# Shaping a nanobody against a thioester dehydrase

The target is a thioester dehydrase from Pseudoalteromonas, possibly a single domain of the full protein. The binding site spans helices, a strand and nearby loops, mixing hydrophobic side chains with exposed backbone and a few charges.

Target sequence: MKKLIKTQPDLLTYEKIDHSYTLSLLVPHDLDYFKGHFTDGPILAGVVQLDWAVAAICKYYNVQQPVKNVEVLKFQVVITPGIKIELLLQQKAENKYTFSYHSAKGQHASGRIIFDSLINE

Starting nanobody: QLQLVESGGGLVQPGGSLRLSCEASGSTISGYIMAWYRQAPGKQRELVAWILPSGVTLYADSVKGRFTISRDNAKNTVYLQMNSLRPEDTAIYYCAAFLNGLSLELAHWGKGTPVTVSS

This is the structural model for those sequences.
């Protein structure tokens, strides 16, 4: 049985300022996501960047509601193995968050994630 | 190249259940968002559900509580369990895979499997 074992970036440090978090991340060379997806050289798939951002928002803001929508999703400068990137998370409303990834090479990705509102039951 | 083949569609009475399968080949689905879309006659193709590589799910409001998307990366397969089916669920259901964005033109698509919910 073949399963994904190395699927997360290395968290180097994080900082919280007001309602924002900035995560400093290392993209390991040995991520399982670099295997089997591309015929070209290894680049981090955009949807994995979204997946990491969703997980980070859920962790740092303690969101337990399901994702309702993803908006304004942009992928620009590719992310390659071994680079350091910063993930900026911001809360825009009770159930709305934005993320963006940056490095010395520029902006890599950004988007807005909307979770279900707290509707009891 | 990634190819997707849906199966499990058919005719079912209101209140019934169906389980759709989407078997992928040519590449692993482990790093993809996998999704089900549906298209009823005369309507635009609409999202039913998607599932992130991590297993996080999103459902259209019209199917929440009735449908469950799941993935089995070891079998390279995605499922849609559809319960409490209604006539308005009648559509061709398509499996989709997204890697570098969520726009429909970036997806890999299956050919679809028809579902009819009728008395």
């Amino acid at each position: 049985m073949k399963k994904l074992i190395k699927t997360q970036p290395d968290l180097l440090t994080y900082e919280k300022i007001d309602h924002s978090y900035t995560l400093s991340l290392l993209v390991p060379h040995d991520l399982d996501y670099f295997k089997g997806h591309f015929t070209d050289g290894p680049i981090l798939a955009g949807v994995v960047q979204l997946d990491w951002a969703v997980a980070a928002i859920c962790k740092y803001y303690n969101v337990q509601q399901p994702v309702k929508n993803v908006e304004v999703l942009k992928f620009q400068v590719v992310i390659t193995p071994g680079i350091k990137i910063e993930l900026l998370l911001q809360q825009k409303a009770e159930n709305k968050y934005t993320f963006s990834y940056h490095s010395a090479k520029g902006q890599h990705a950004s988007g807005r994630i909307i979770f279900d509102s707290l509707i009891n039951e | 190249q990634l190819q997707l083949v849906e199966s499990g569609g058919g005719l079912v009475q209101p209140g019934g259940s169906l389980r759709l399968s989407c078997e992928a080949s040519g590449s692993t689905i482990s790093g993809y968002i996998m999704a089900w879309y549906r298209q009823a006659p005369g309507k635009q193709r609409e999202l039913v559900a998607w599932i992130l590589p991590s297993g996080v799910t999103l459902y259209a409001d019209s199917v929440k509580g009735r449908f469950t998307i799941s993935r089995d990366n070891a079998k390279n397969t995605v499922y849609l369990q559809m319960n409490s089916l209604r006539p308005e669920d009648t559509a061709i259901y398509y499996c989709a895979a997204f890697l570098n964005g969520l726009s429909l033109e970036l997806a890999h698509w299956g050919k679809g499997t028809p579902v009819t919910v009728s008395s």

Every structure and binding outcome here is a computational prediction, with no experimental measurement behind it.

At the start, the nanobody's CDR1 loop rests on target L4 and V47. CDR2 reaches from target D51 to the stretch V67 to V70, while CDR3 hydrogen-bonds to the backbone of target G46 and V47. Each step makes substitutions in the nanobody and is compared with the baseline, the best design so far.

## 1. What does F98I/N100L do?

F98I/N100L brings a large predicted loss. In CDR3, F98 only grazes target V47, while N100 hydrogen-bonds to the backbone of target G46. Leucine's side chain cannot make such a bond, but the variant has no reliable pose, so the cause is uncertain.

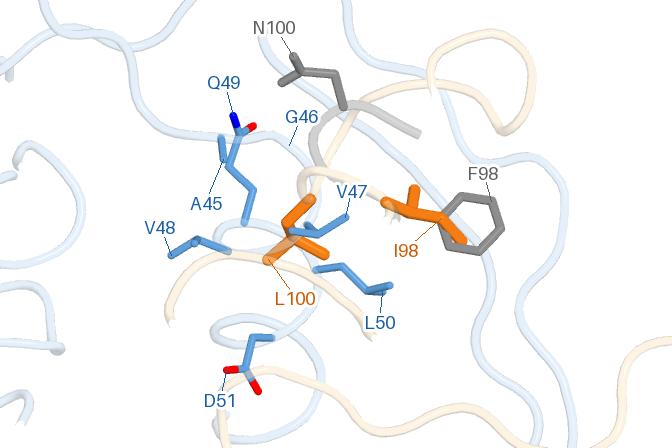
F98I/N100L laid onto the baseline pose near target G46 and V47, with old side chains gray, new ones orange and target residues blue. Here and below, any dashes link polar atoms that lie close in one sampled model; the description keeps to bonds found in a majority of the models.

## 2. How does I33F/S54Y fare?

The pair gives a large predicted loss. I33 in CDR1 sits against target V47, and S54 in CDR2 hydrogen-bonds to target D51 through both backbone and side chain. The variant cannot be placed confidently, perhaps because two aromatic rings fit these close contacts poorly.

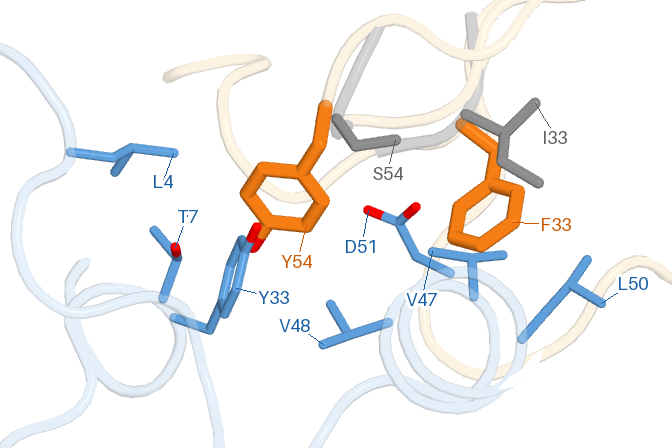
I33F/S54Y overlaid on the baseline pose beside target Y33, V47 and D51.

## 3. What follows from I33V/S54G?

A large predicted loss follows. Valine shortens the side chain facing target V47, and glycine removes the hydroxyl that bonds to target D51. No dependable pose emerges, so shrinking these two residues works no better than enlarging them.

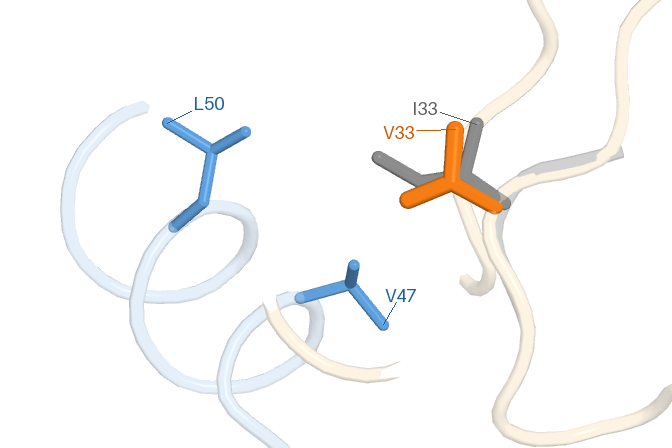
I33V on the baseline pose, with target V47 and L50.

## 4. What happens with N100Y/L102R?

These CDR3 substitutions produce a large predicted loss. In the baseline, N100 bonds to target G46, and L102 nestles against target V70 and L73. Arginine's charge probably suits that hydrophobic patch poorly, though the variant's placement is too uncertain to show it.

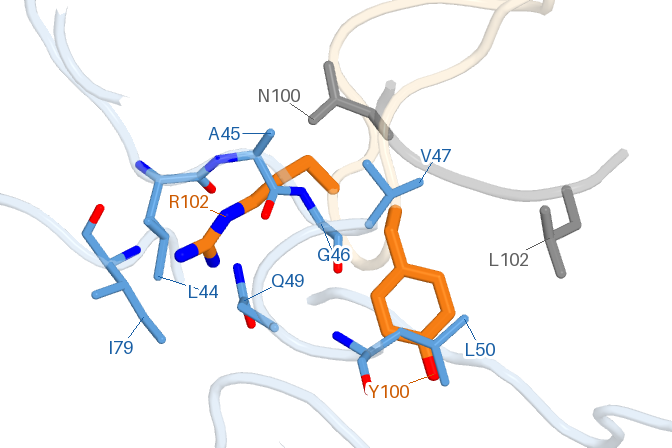
N100Y/L102R superimposed on the baseline pose near target G46, V47 and L50.

## 5. Where does I33L/L102D lead?

It leads to a large predicted loss. Leucine keeps a hydrophobic group at the position facing target V47, while aspartate puts a charge where L102 meets target V70 and L73. Burying an unpaired charge is costly, which may be why no convincing pose appears.

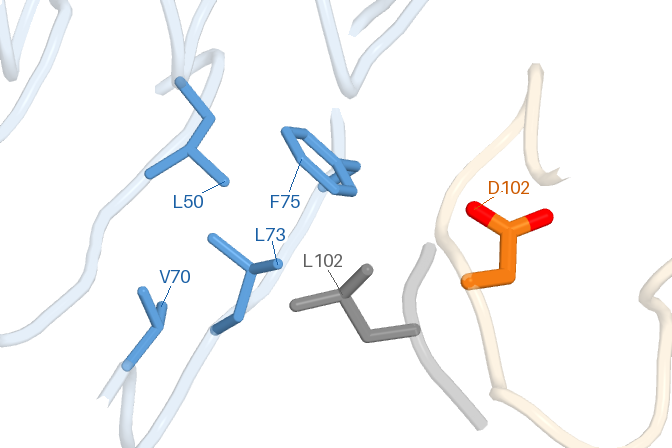
L102D set on the baseline pose among target V70, L73 and F75.

## 6. What is the effect of S30Y/I33T?

The effect is a large predicted loss. In CDR1, a bulky tyrosine replaces the serine resting on target L4, and threonine brings a polar hydroxyl to the position beside target V47. The pose is unresolved, and either substitution could be responsible.

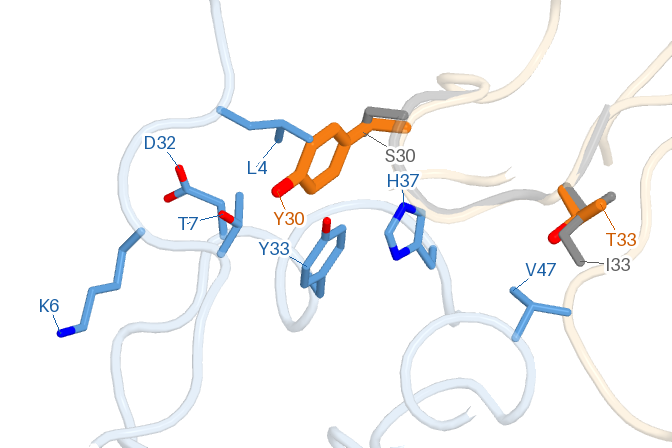
S30Y/I33T laid onto the baseline pose near target L4, Y33 and V47.

## 7. How does I33L/F98E/L102P compare?

This trio yields a predicted gain and becomes the baseline. L33 keeps the contact with target V47, and E98, like the phenylalanine before it, hardly reaches that residue. P102 gives up leucine's packing against target V70 and L73, and only brushes the latter.

CDR2 also settles differently. L52 picks up target L50, and V56 meets target V54 and V67, while P53 loosens from target D51 and L58 from target V67. Proline restricts the backbone and may help shape CDR3, but no substitution is isolated here. I33L also appears in step 5, so its companions evidently matter.

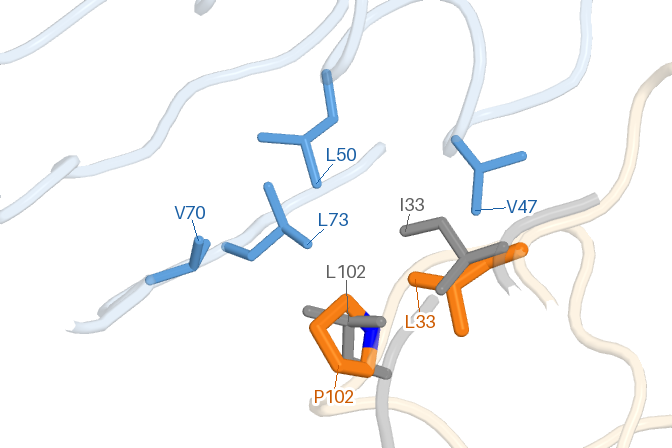
I33L and L102P with target V47, L50, V70 and L73.

## 8. What comes of P53Q/S54N/L99N?

Against the new baseline, it is a large predicted loss. P53 touches the target only lightly, but S54 bonds to target D51, and L99 lies on target A45 while pairing its backbone with G46 and V47. The substitutions may disturb both anchors at once, and the variant finds no reliable pose.

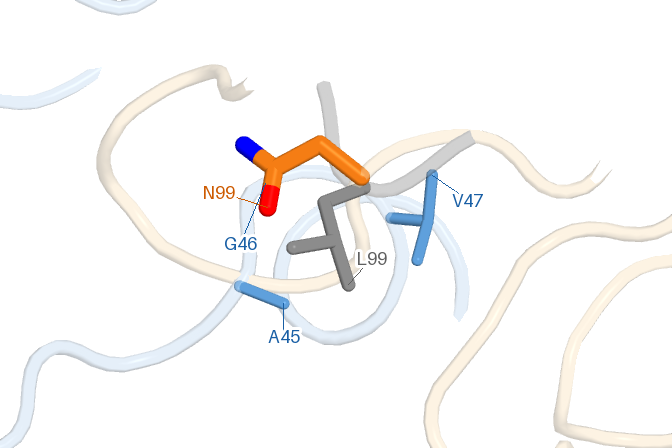
L99N overlaid on the baseline pose beside target A45, G46 and V47.

## 9. What does G31A/N100L change?

G31A/N100L delivers a large predicted gain and is carried forward as the baseline. In CDR1, alanine's methyl group turns a glancing contact with target Y33 into packing. In CDR3, N100 by now only skims the surface, whereas L100 fits against target G46, V47 and F75 and makes a backbone-to-backbone hydrogen bond with G46. Further along, P102 gains target F75, and L104 gains target I43 and A45.

Burying more hydrophobic surface is a plausible explanation, though the credit cannot be divided. N100L is also part of the loss in step 1, so its value seems to depend on the surrounding sequence.

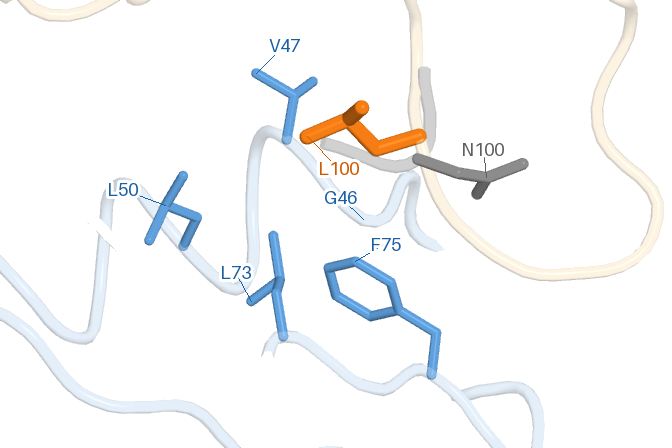
N100L with target G46, V47, L50, L73 and F75.

## 10. How does L33F/L99I turn out?

It turns out as a large predicted loss. Phenylalanine enlarges the residue against target V47, and isoleucine moves a branch next to the backbone that pairs with target G46 and V47. With no trustworthy pose, a shape mismatch is only an inference, but staying hydrophobic is not enough.

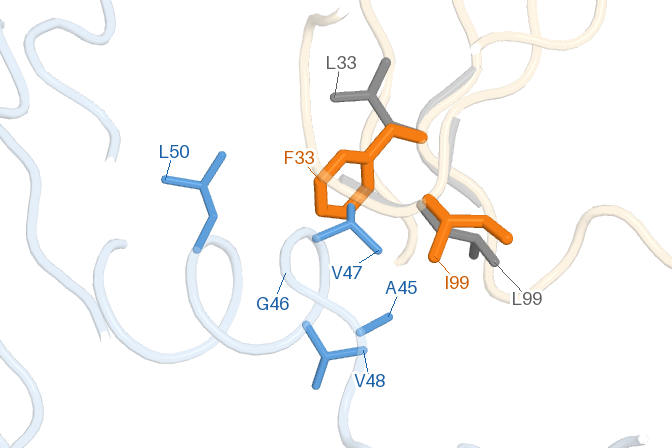
L33F/L99I on the baseline pose near target A45, G46 and V47.

## 11. What results from L58Y/L104I?

A large predicted loss results. In CDR2, Y58 keeps target K68 but lets go of N69. In CDR3, I104 has no stable contact where leucine covers target I43 and A45. L99 also loses its packing against target A45, and L100 its backbone bond to target G46.

New contacts do form: W50 and the backbone of T57 engage target V67, and P53 meets target D51. These apparently fail to make up for a looser CDR3.

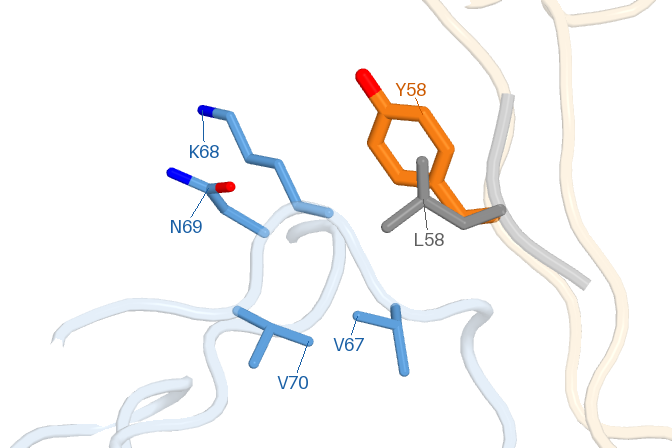
L58Y beside target V67, K68, N69 and V70.

## 12. What about L52K/T57N/L100I?

The three together cause a large predicted loss. L52 lies against target L50 and D51, T57 just reaches target V67, and L100 covers target G46, V47 and F75. Lysine could in principle pair with target D51, but no credible pose supports that. Giving up two well-fitted leucines may be the cost.

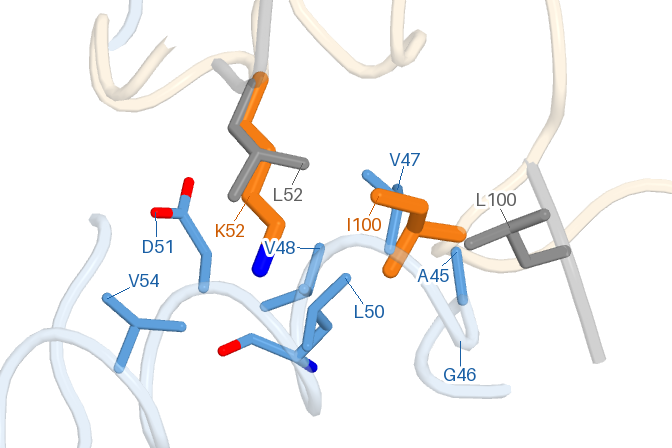
L52K and L100I superimposed on the baseline pose near target G46, L50 and D51.

## 13. How does the design respond to S54R/L100V?

It responds with a large predicted loss. Arginine complements the charge of target D51, but is probably too long to reproduce serine's close hydrogen bonding. Valine has less reach than L100 toward target F75. The variant's position is uncertain, so both explanations remain tentative.

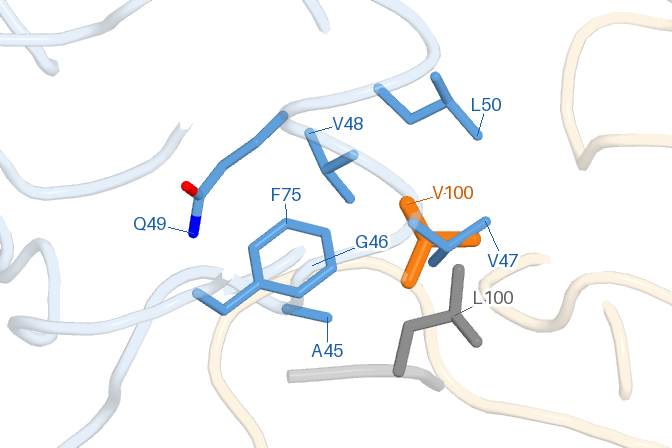
L100V laid onto the baseline pose with target G46, V47 and F75.

## 14. What does T28E/L100I/P102V bring?

This combination brings a large predicted loss. T28 in CDR1 scarcely meets target M1, whereas L100 and P102 both press on target F75. The variant has no settled pose. As in steps 12 and 13, position 100 receives a side chain branched next to the backbone, which may fit poorly, although it never changes alone.

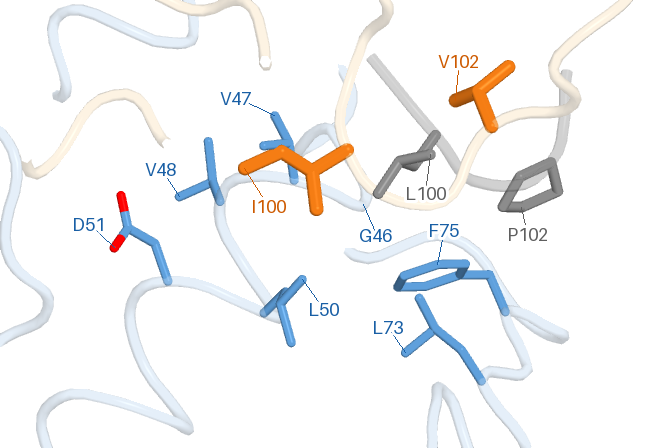
L100I/P102V overlaid on the baseline pose near target V47, L73 and F75.

## 15. Where does A31G/E98L/L100G take the design?

The design takes a large predicted loss. G31 retreats to a faint touch on target Y33, and L98 stays as marginal to target V47 as glutamate is. G100 loses leucine's packing and the backbone bond to target G46. P102 also releases target F75, and L104 releases target I43 and A45.

The contacts gained in step 9 disappear, supporting the idea that A31 and L100, singly or together, help seat the rest of CDR3.

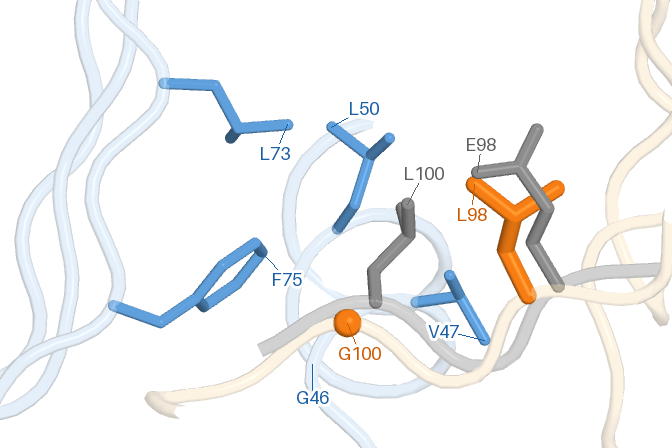
E98L/L100G with target G46, V47 and F75.

## 16. How does W50L/L52V/L100E perform?

It registers a large predicted loss. Two CDR2 side chains shrink: W50, which leans on target V70, and L52, which meets target L50 and D51. Glutamate meanwhile puts a charge at the position facing target V47 and F75. Poorer hydrophobic packing in both loops could explain why no clear pose emerges.

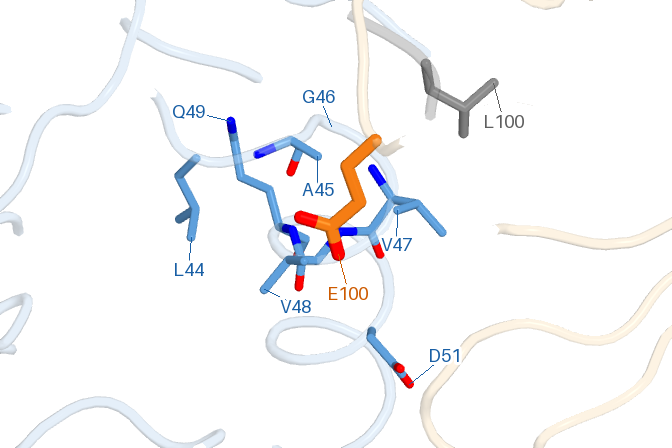
L100E set on the baseline pose beside target A45, G46 and V47.

## 17. What happens with T28F/L58W?

The outcome is a large predicted loss. F28 rests on target M1 and K2, where threonine only grazes M1. W58 keeps target K68 and adds a hydrogen bond to its backbone, but drops target N69. The contacts do not explain so large a loss, although N69 also slips away in step 11.

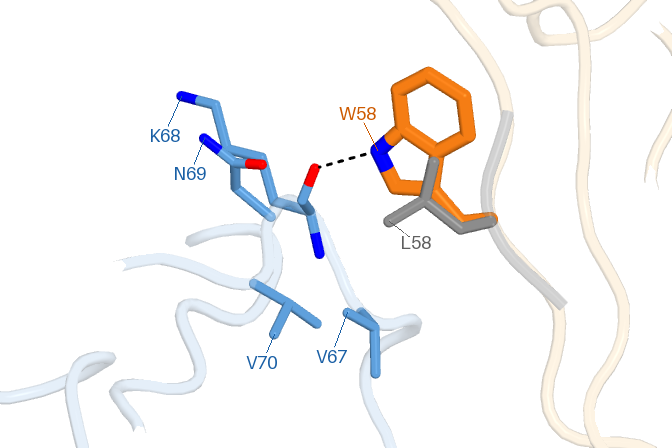
L58W next to target V67, K68, N69 and V70.

## 18. What does W50Y/L52R/L58D do?

These CDR2 substitutions give a large predicted loss. Tyrosine offers target V70 a smaller ring than W50 does, and charged residues replace the leucines against target L50/D51 and K68/N69. The charges look complementary, yet no reliable pose forms, suggesting that fit matters more here than charge matching.

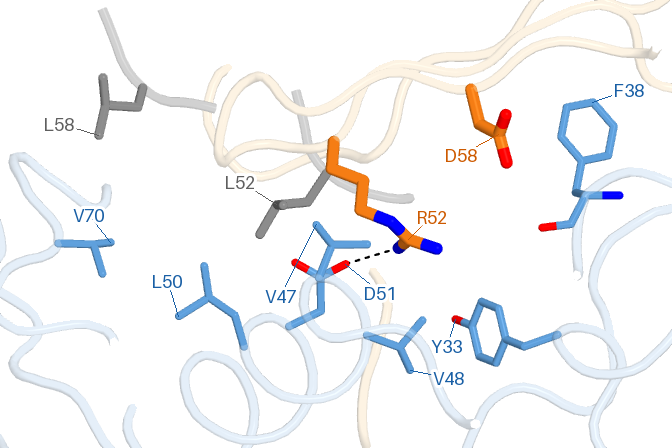
L52R/L58D with target L50, D51 and V70.

## What this target wants from a binder

The best design is the one from step 9, which carries G31A/I33L/F98E/N100L/L102P. It shows a large predicted gain over the start and has a confidently modelled interface.

Final nanobody: QLQLVESGGGLVQPGGSLRLSCEASGSTISAYLMAWYRQAPGKQRELVAWILPSGVTLYADSVKGRFTISRDNAKNTVYLQMNSLRPEDTAIYYCAAELLGPSLELAHWGKGTPVTVSS

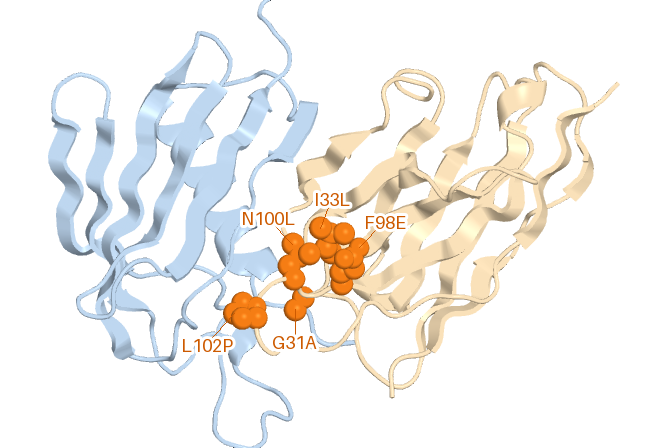
The final complex, with the target pale blue, the nanobody pale orange and side chains that differ from the start as orange spheres.

The predictions favor a CDR3 that pairs with the backbone of target G46 and V47 and surrounds those bonds with hydrophobic packing. Nanobody leucines 99, 100 and 104, together with P102, cover target I43, A45, V47 and F75. Position 98 makes little contact and accommodates glutamate.

In CDR1, they favor modest side chains: S30 on target L4, A31 on target Y33 and L33 on target V47. In CDR2, a small hydrogen-bonding S54 holds target D51, while hydrophobic W50, L52, V56 and L58 meet target V70, L50, V54 and K68/N69, respectively. Framework K64 adds a salt bridge to target D116.

Because substitutions always come in groups, the cautions are patterns rather than single-residue rules. The predictions favor keeping nanobody S54 and L99, and avoiding aromatic rings at 33 and 58, charges at 52, 58, 100 and 102, and isoleucine or valine in place of the interface leucines.